Mutational analysis of a nanobody designed against pyroglutamyl-peptidase 1

The target is pyroglutamyl-peptidase 1 from Psyllidae.

Target sequence: MAQAVELDTDTRGETSNALDVTASFKVLITGFGPFKTHTINPSWEAVSLLPDRIPNTNIEIVKEQIQVSYNYVDVTVPALWKKYNPDLVIHVGVSDMADKITLEVCGHRDNYASEDIYRKLPPNLKCKAAELCQCTDSIDVIKTALDVESLVKEFQTNKANINQVLDIDISRVDVCVSSNAGRYLCEYIYYTSLCLDNNRCLFIHVPTINSPYSLQELTQSLLCIIYIISQGQLSK

Starting nanobody, numbered sequentially along the chain: QVQLVESGGGLVQAEGSLRLSCLVSGDMFIVFTPGWYRQAPGKQREFVARILGSGSLEYADSVRGRFTISKDNSKKTLYLQMGSLQPEDTAVYYCRLSFAESYWGQGTQVTVSS

Modelled complex:
């Protein structure tokens, strides 16, 4: 009856909530299980602490732990894509050498020469998902179609606002970009998902806990990255 | 699913000391930014202290040098050591945990007599 007038004062929260009730943005985010000296892998520690949804948004977060196993990735990752039909897939792994949160821009098909937790190698040392890839160019390297440079820029320039919106504190956390995810399960899972849909996936390497970031800062940084990507998709 | 229980309040004479505790249930203590707030009768709730994700400590100007915030992750407990207490510190003290949203305890009364 009476038309709701959109004023620039005092209406932002109610209008947003009314419009967001029927649409959701589903994020599947994974971390790895035990490996080497990590009885509980830092990537899973950080992922497991994420909330199931970001309050006051339609962003839902589904969390899955992935075994450090080529066969497990080959079987389970495609099944997870089908099960959840996510709008965004993020794989998280630990890098003992990283000193920043590292966004990986691509995954490579070849040279998987390190044994997994079951002492297995992929056939021909190649990622199996390459058999299903329908790329128009060379499939030996697949890049994410996500705009990683804009993501880094947004993370660095909009931190103060995001800290306030999400009630977090990542003020000292920095991000960087990499094109070499290390030719092990981290890159293997990334290439697998890139083959499935390179428009909707990203790999994030995190440093080990407290070298330099606390577990709290790692989890909060993951939440920030989810928020940035998801808000960019929802606003378009 | 997250429950916060404050303890350690009470009546103390000016210049005295108290130690507040906030016990947190649940698995996620380490992810939260923990802090203490207080509310005097007739006033708005105000910030007292918090521990940032970096480990840095922040204090309100009115308590800096007199109060010390700390935590013990293994015990899932947040502490506030309050020294040199003055009647102006009389308030209900609340612990707060924040990550994506905020969780608050029920509060513990601190009364400082002159």
């Amino acid at each position: 009856m009476a038309q709701a007038v959109e004023l620039d004062t005092d209406t932002r929260g109610e209008t947003s909530n009314a419009l967001d009730v029927t649409a959701s943005f589903k994020v599947l985010i994974t971390g790895f299980g035990p490996f080497k000296t990590h009885t509980i892998n830092p990537s899973w520690e950080a992922v497991s602490l994420l909330p199931d949804r970001i309050p006051n948004t339609n962003i839902e977060i589904v969390k899955e732990q992935i075994q450090v196993s080529y066969n497990y990735v080959d079987v389970t990752v495609p099944a997870l894509w089908k099960k959840y039909n996510p709008d965004l897939v993020i794989h998280v792994g630990v890098s003992d050498m990283a000193d920043k949160i590292t966004l990986e821009v691509c995954g490579h098909r070849d040279n998987y020469a390190s044994e997994d937790i079951y002492r297995k190698l992929p056939p021909n040392l190649k990622c199996k998902a390459a058999e299903l890839c329908q790329c128009t160019d060379s499939i030996d390297v697949i890049k994410t179609a996500l705009d990683v440079e804009s993501l880094v820029k947004e993370f660095q320039t909009n931190k103060a606002n995001i800290n306030q919106v999400l009630d977090i504190d990542i003020s000292r956390v920095d991000v960087c970009v990499s094109s070499n995810a290390g030719r092990y399960l981290c890159e293997y899972i990334y290439y697998t998902s890139l083959c499935l849909d390179n428009n909707r996936c990203l790999f994030i390497h995190v440093p080990t806990i407290n070298s330099p970031y606390s577990l709290q800062e790692l989890t909060q940084s993951l939440l920030c990255i989810i928020y940035i990507i998801s808000q960019g998709q929802l606003s378009k | 699913q997250v429950q916060l229980v404050e303890s350690g309040g009470g009546l103390v004479q000016a210049e005295g000391s108290l130690r507040l505790s906030c016990l947190v249930s649940g698995d996620m203590f380490i992810v939260f930014t923990p802090g203490w707030y207080r509310q005097a009768p007739g006033k708005q709730r105000e910030f007292v202290a918090r521990i940032l994700g970096s480990g840095s400590l922040e204090y309100a100007d009115s308590v800096r040098g007199r109060f010390t915030i700390s935590k013990d992750n293994s015990k899932k407990t947040l502490y506030l050591q309050m020294g040199s207490l003055q009647p102006e510190d009389t308030a209900v003290y609340y612990c707060r945990l924040s990550f994506a949203e905020s969780y608050w305890g029920q509060g513990t009364q601190v009364t400082v007599s002159s």

All structures and binding effects described here are model predictions, and experiments might show otherwise.

The first variant is D27→H + F32→H + F99→L + A100→Q. In the starting binder, the initial reference, D27 has no stable contact and the F32 backbone hydrogen-bonds to target Q216. In CDR3, F99 lies against target P51, I168, T219, Q220 and L223, while A100 touches target P55 and pairs backbones with L166. Introduced into the binder, these mutations severely compromise predicted affinity. No reliable binding mode emerges; losing the aromatic ring at 99 is one plausible cause.

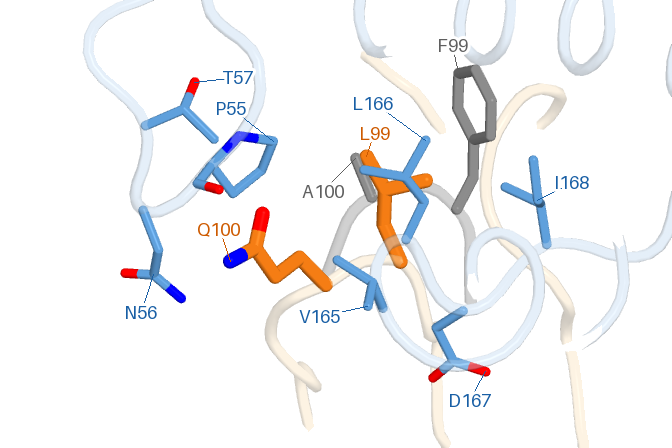
Binder F99→L and A100→Q near target P55, L166 and I168, with old side chains gray, new ones orange and target residues blue. Here and below, any dashes link polar atoms that lie close in one sampled model; the description keeps to bonds found in a majority of the models.

Variant I30→L + F99→Y + A100→L + E101→T revisits both CDR3 positions and also changes binder I30, which grazes target L49, L215 and Q216, and binder E101, which rests on target P55. When binding is modelled, the result is a gain, and this variant becomes the reference. Binder L100 keeps the backbone pairing and packs among target P51, P55, L166 and L223, while Y99 hydrogen-bonds to the target L49 backbone. Binder L30 meets target L215, and T101 only brushes target D167. Better filling of the hydrophobic patch around position 100 may contribute, although no mutation is tested alone.

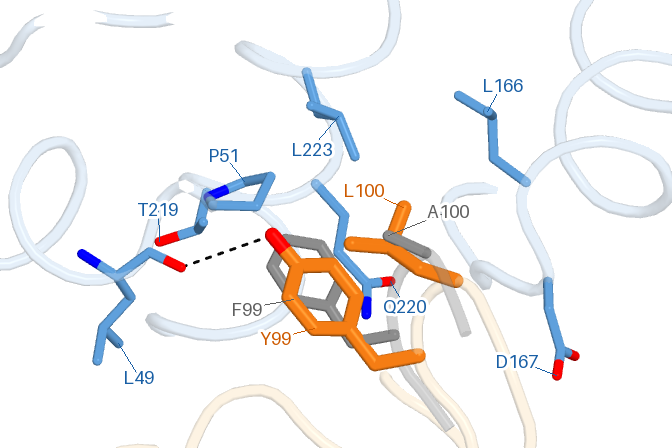
Binder F99→Y and A100→L beside target L49, P51, L166 and L223.

Variant D27→W + G53→Y + S54→K + R96→K alters the noncontacting D27 and part of CDR2, where the G53 backbone bonds to target D169 and S214 and S54 lies against target R172. Binder R96 forms a salt bridge with target D167. By the model's reckoning, this is a far weaker binder than the reference, with no dependable placement. Tyrosine may not fit where glycine approaches so closely, and lysine at 54 may be repelled by target R172.

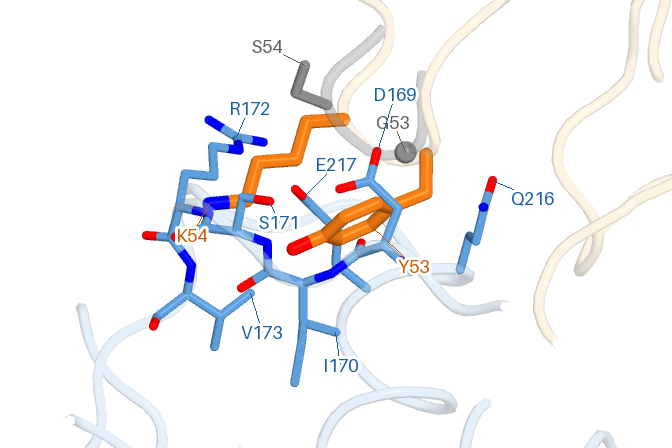
Binder G53→Y and S54→K overlaid on the reference pose, near target D169, R172 and E217.

In L30→N + S98→R, the outgoing leucine in CDR1 contacts target L215, and the serine in CDR3 skims target D167. The pair conserves predicted affinity and is not carried forward. Binder N30 still meets target L215, and R98 forms a salt bridge with target D167 as binder R96 loses its own. One bridge apparently substitutes for the other.

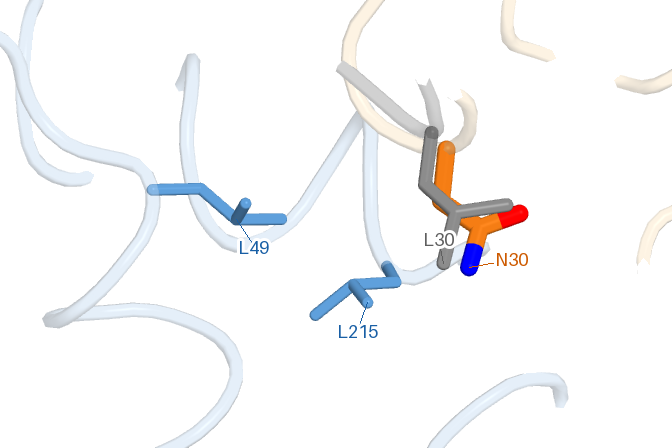
Binder L30→N beside target L49 and L215.

Variant L30→M + T33→V + L100→P + S102→K replaces the leucines facing target L215 and the hydrophobic patch, along with T33, which hydrogen-bonds to target Q216, and S102, which lightly touches target D167. Modelled binding shows a large loss relative to the reference, and the complex is poorly defined. Valine lacks the threonine hydroxyl and proline cannot donate a backbone hydrogen bond, either of which could be responsible.

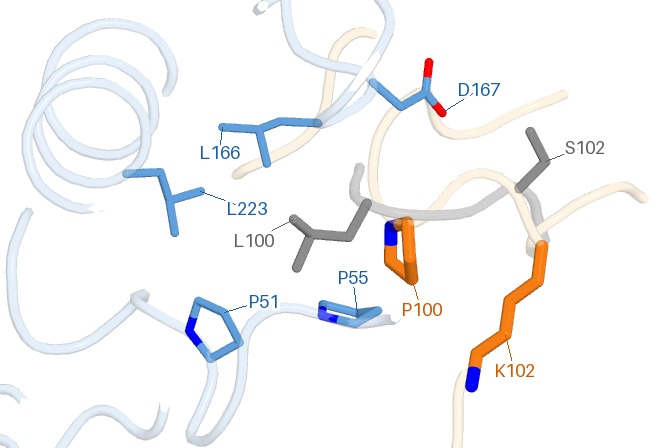
Binder L100→P and S102→K near target P55, L166 and D167.

In M28→V + G53→Y + R96→L + S98→M, binder M28 initially rests on target L49, G53 bonds to target D169 and S214, and R96 and S98 face target D167. The model rates the variant a much weaker binder and cannot place it reliably. The recurrence of Y53 is consistent with crowding at CDR2, though the other changes confound that reading.

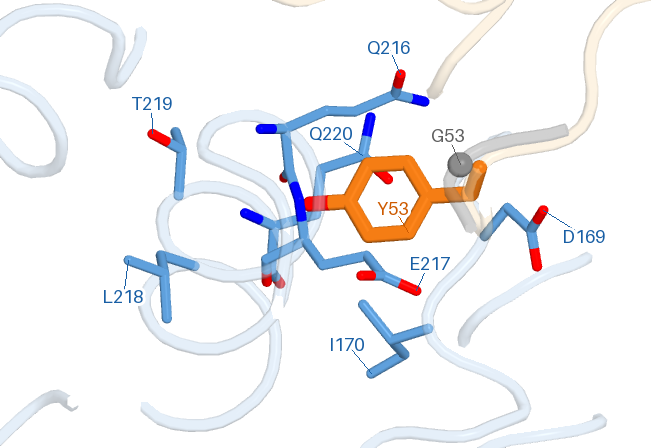
Binder G53→Y overlaid on the reference pose, near target D169, Q216 and E217.

Variant F32→M + S54→G + R96→K + L100→R changes residues that respectively graze target Q216, contact R172, pair with D167 and fill the hydrophobic patch. Together the mutations sharply reduce computed affinity. No convincing complex is found, possibly because a charged arginine is ill suited to the target prolines and leucines surrounding binder position 100.

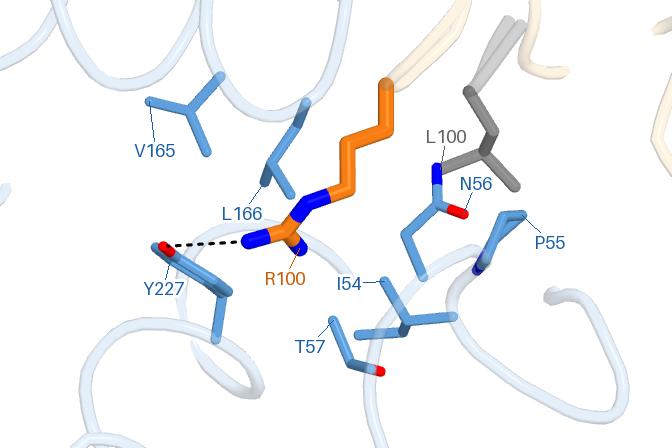
Binder L100→R near target P55, L166 and Y227.

In M28→R + L57→I + Y99→F + S102→E, the original M28 and Y99 both contact target L49, binder L57 has no lasting contact, and S102 brushes target D167. The predicted result is parity, and the reference is retained. Binder F99 gives up the hydrogen bond to the target L49 backbone but keeps its packing on target I168, Q220 and L223, while binder R28 now bonds to that backbone. Neither I57 nor E102 of the binder engages the target. The tyrosine hydroxyl may be dispensable, or R28 may compensate for it.

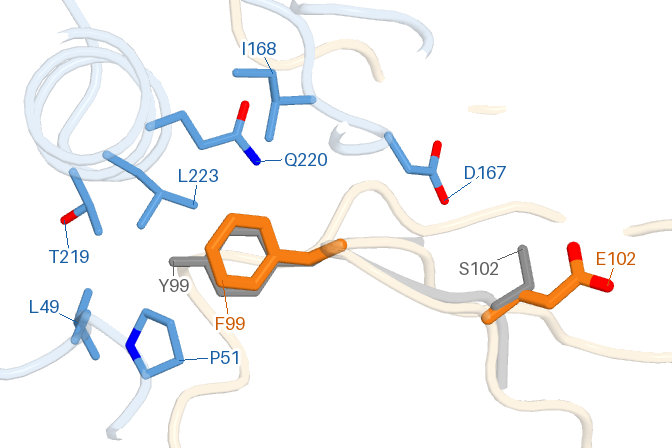
Binder Y99→F and S102→E near target L49, D167, I168 and L223.

Variant D27→E + T33→R + S98→N + S102→D changes the noncontacting D27, the threonine bonded to target Q216, and both serines bordering target D167. It is expected to bind far more weakly than the reference, and its position on the target is uncertain. Arginine may be too large for position 33, and aspartate at 102 could repel target D167.

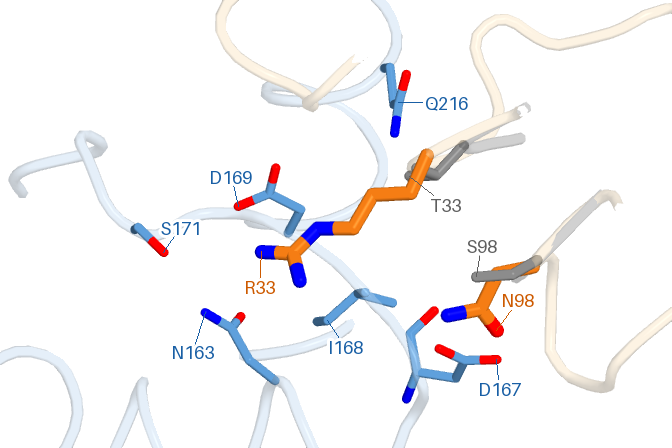
Binder T33→R and S98→N overlaid on the reference pose, near target D167, D169 and Q216.

Variant L30→I + T101→E restores two starting residues, at sites where leucine contacts target L215 and threonine grazes target D167. These mutations improve predicted affinity, giving a new reference that retains Y99 and L100. Binder I30 reaches both target L49 and L215, E101 makes only glancing contact with target P55 and D167, and the binder S54 backbone regains a hydrogen bond to target E217. Isoleucine's branching may suit the two leucines better, but its effect is not separated from that of E101.

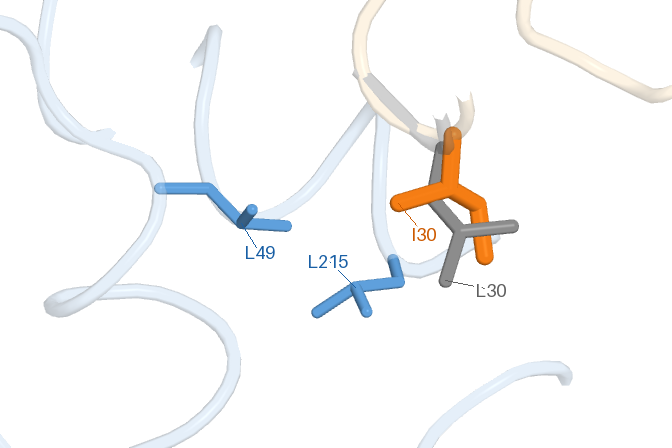
Binder L30→I beside target L49 and L215.

Variant Y99→G + E101→G replaces that lightly engaged glutamate and the tyrosine, which bonds to target L49 and lies against I168, Q220 and L223. Computed binding shows a large loss, with no well-defined complex. Removal of the ring probably leaves a gap, and two glycines may also loosen CDR3.

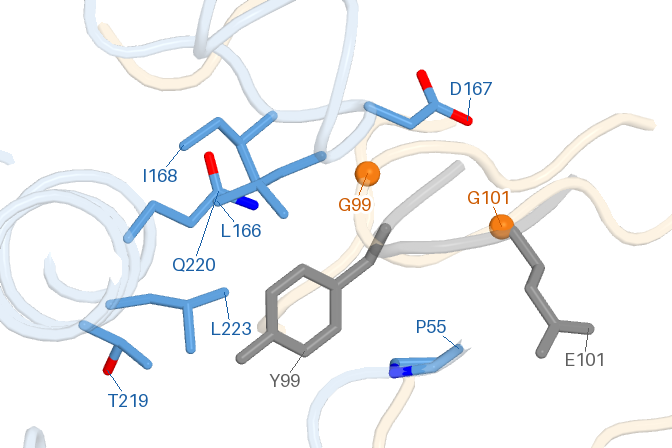
Binder Y99→G and E101→G overlaid on the reference pose, near target P55, I168, Q220 and L223.

Variant V31→I + F32→Y + R96→H + Y99→F changes the same tyrosine, the arginine paired with target D167, and two CDR1 residues. Of these, V31 contacts target L49 and T219 and bonds through its backbone to target Q220, while F32 skims target Q216. The model judges this a stronger binder, and it becomes the reference. Binder I31 keeps the backbone bond and packs against target Q216 and T219, F99 preserves the ring contacts, and Y32 remains peripheral. Binder H96 makes no stable contact, and S98 replaces S102 in hydrogen bonding to target D167. The salt bridge thus appears nonessential. The larger side chain at 31 may help, but the contacts do not clearly explain the gain.

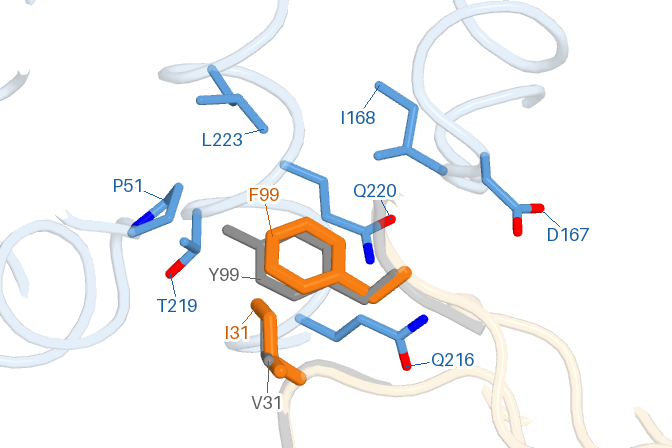
Binder Y99→F and V31→I near target I168, Q216, T219 and Q220.

Variant I31→V + Y32→F + L100→G + E101→K reverts the two residues beside target Q216 and replaces both the leucine in the hydrophobic patch and the glutamate near target P55 and D167. Predicted affinity is heavily compromised, and no reliable pose remains. Because earlier references accommodate V31 and F32, the CDR3 mutations are the likelier cause.

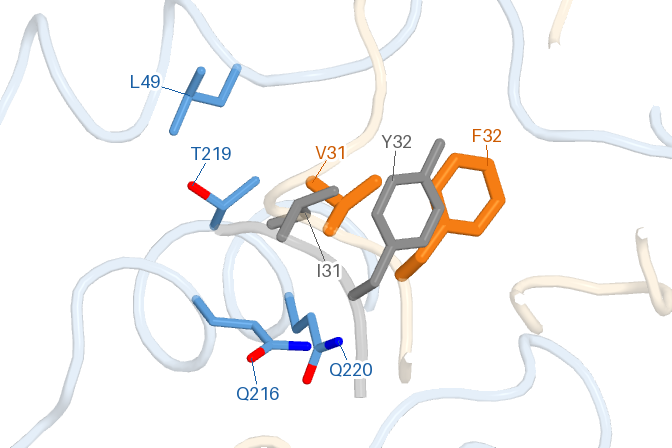
Binder I31→V and Y32→F near target L49, Q216, T219 and Q220.

Variant I31→V + L100→G changes only the isoleucine against target Q216 and T219 and the patch-filling leucine, whose backbone pairs with target L166 and D167. Modelled binding falls far below the reference, again without a credible complex, so F32 and K101 are not needed for such a loss. Glycine at 100 is the main suspect, since it removes packing and may make the paired backbone too flexible, although a contribution from V31 is not excluded.

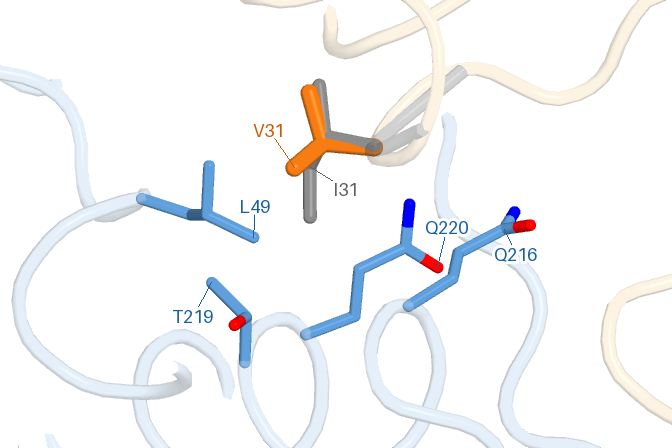
Binder I31→V overlaid on the reference pose, near target L49, Q216, T219 and Q220.

The best design overall carries V31→I + F32→Y + R96→H + A100→L relative to the starting nanobody and is predicted to bind far better, with a confidently modelled interface.

Final sequence: QVQLVESGGGLVQAEGSLRLSCLVSGDMFIIYTPGWYRQAPGKQREFVARILGSGSLEYADSVRGRFTISKDNSKKTLYLQMGSLQPEDTAVYYCHLSFLESYWGQGTQVTVSS

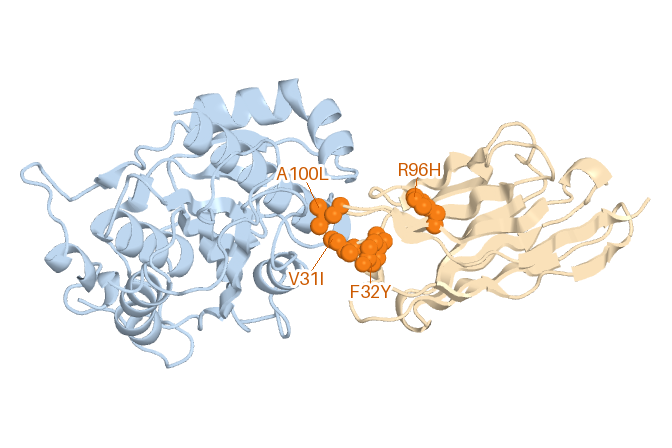
The whole final complex, with the target pale blue, the binder pale orange and side chains that differ from the start as orange spheres.

For this target, the predictions favor a CDR3 with an aromatic residue at 99 against target I168, Q220 and L223, and a leucine at 100 that packs among target P51, P55, L166 and L223 while pairing backbones with L166 and D167. In CDR1 they favor hydrophobic M28, I30 and I31 along target L49, L215 and T219, with T33 bonded to target Q216. Small G53 and S54 in CDR2 allow backbone bonds to target D169, S214 and E217, and serine at 98 appears a sufficient partner for target D167. The disfavored variants include those with leucine or glycine at 99, glycine, proline, glutamine or arginine at 100, tyrosine at 53, or valine or arginine at 33. Every variant combines mutations, so these preferences for individual positions remain inferences.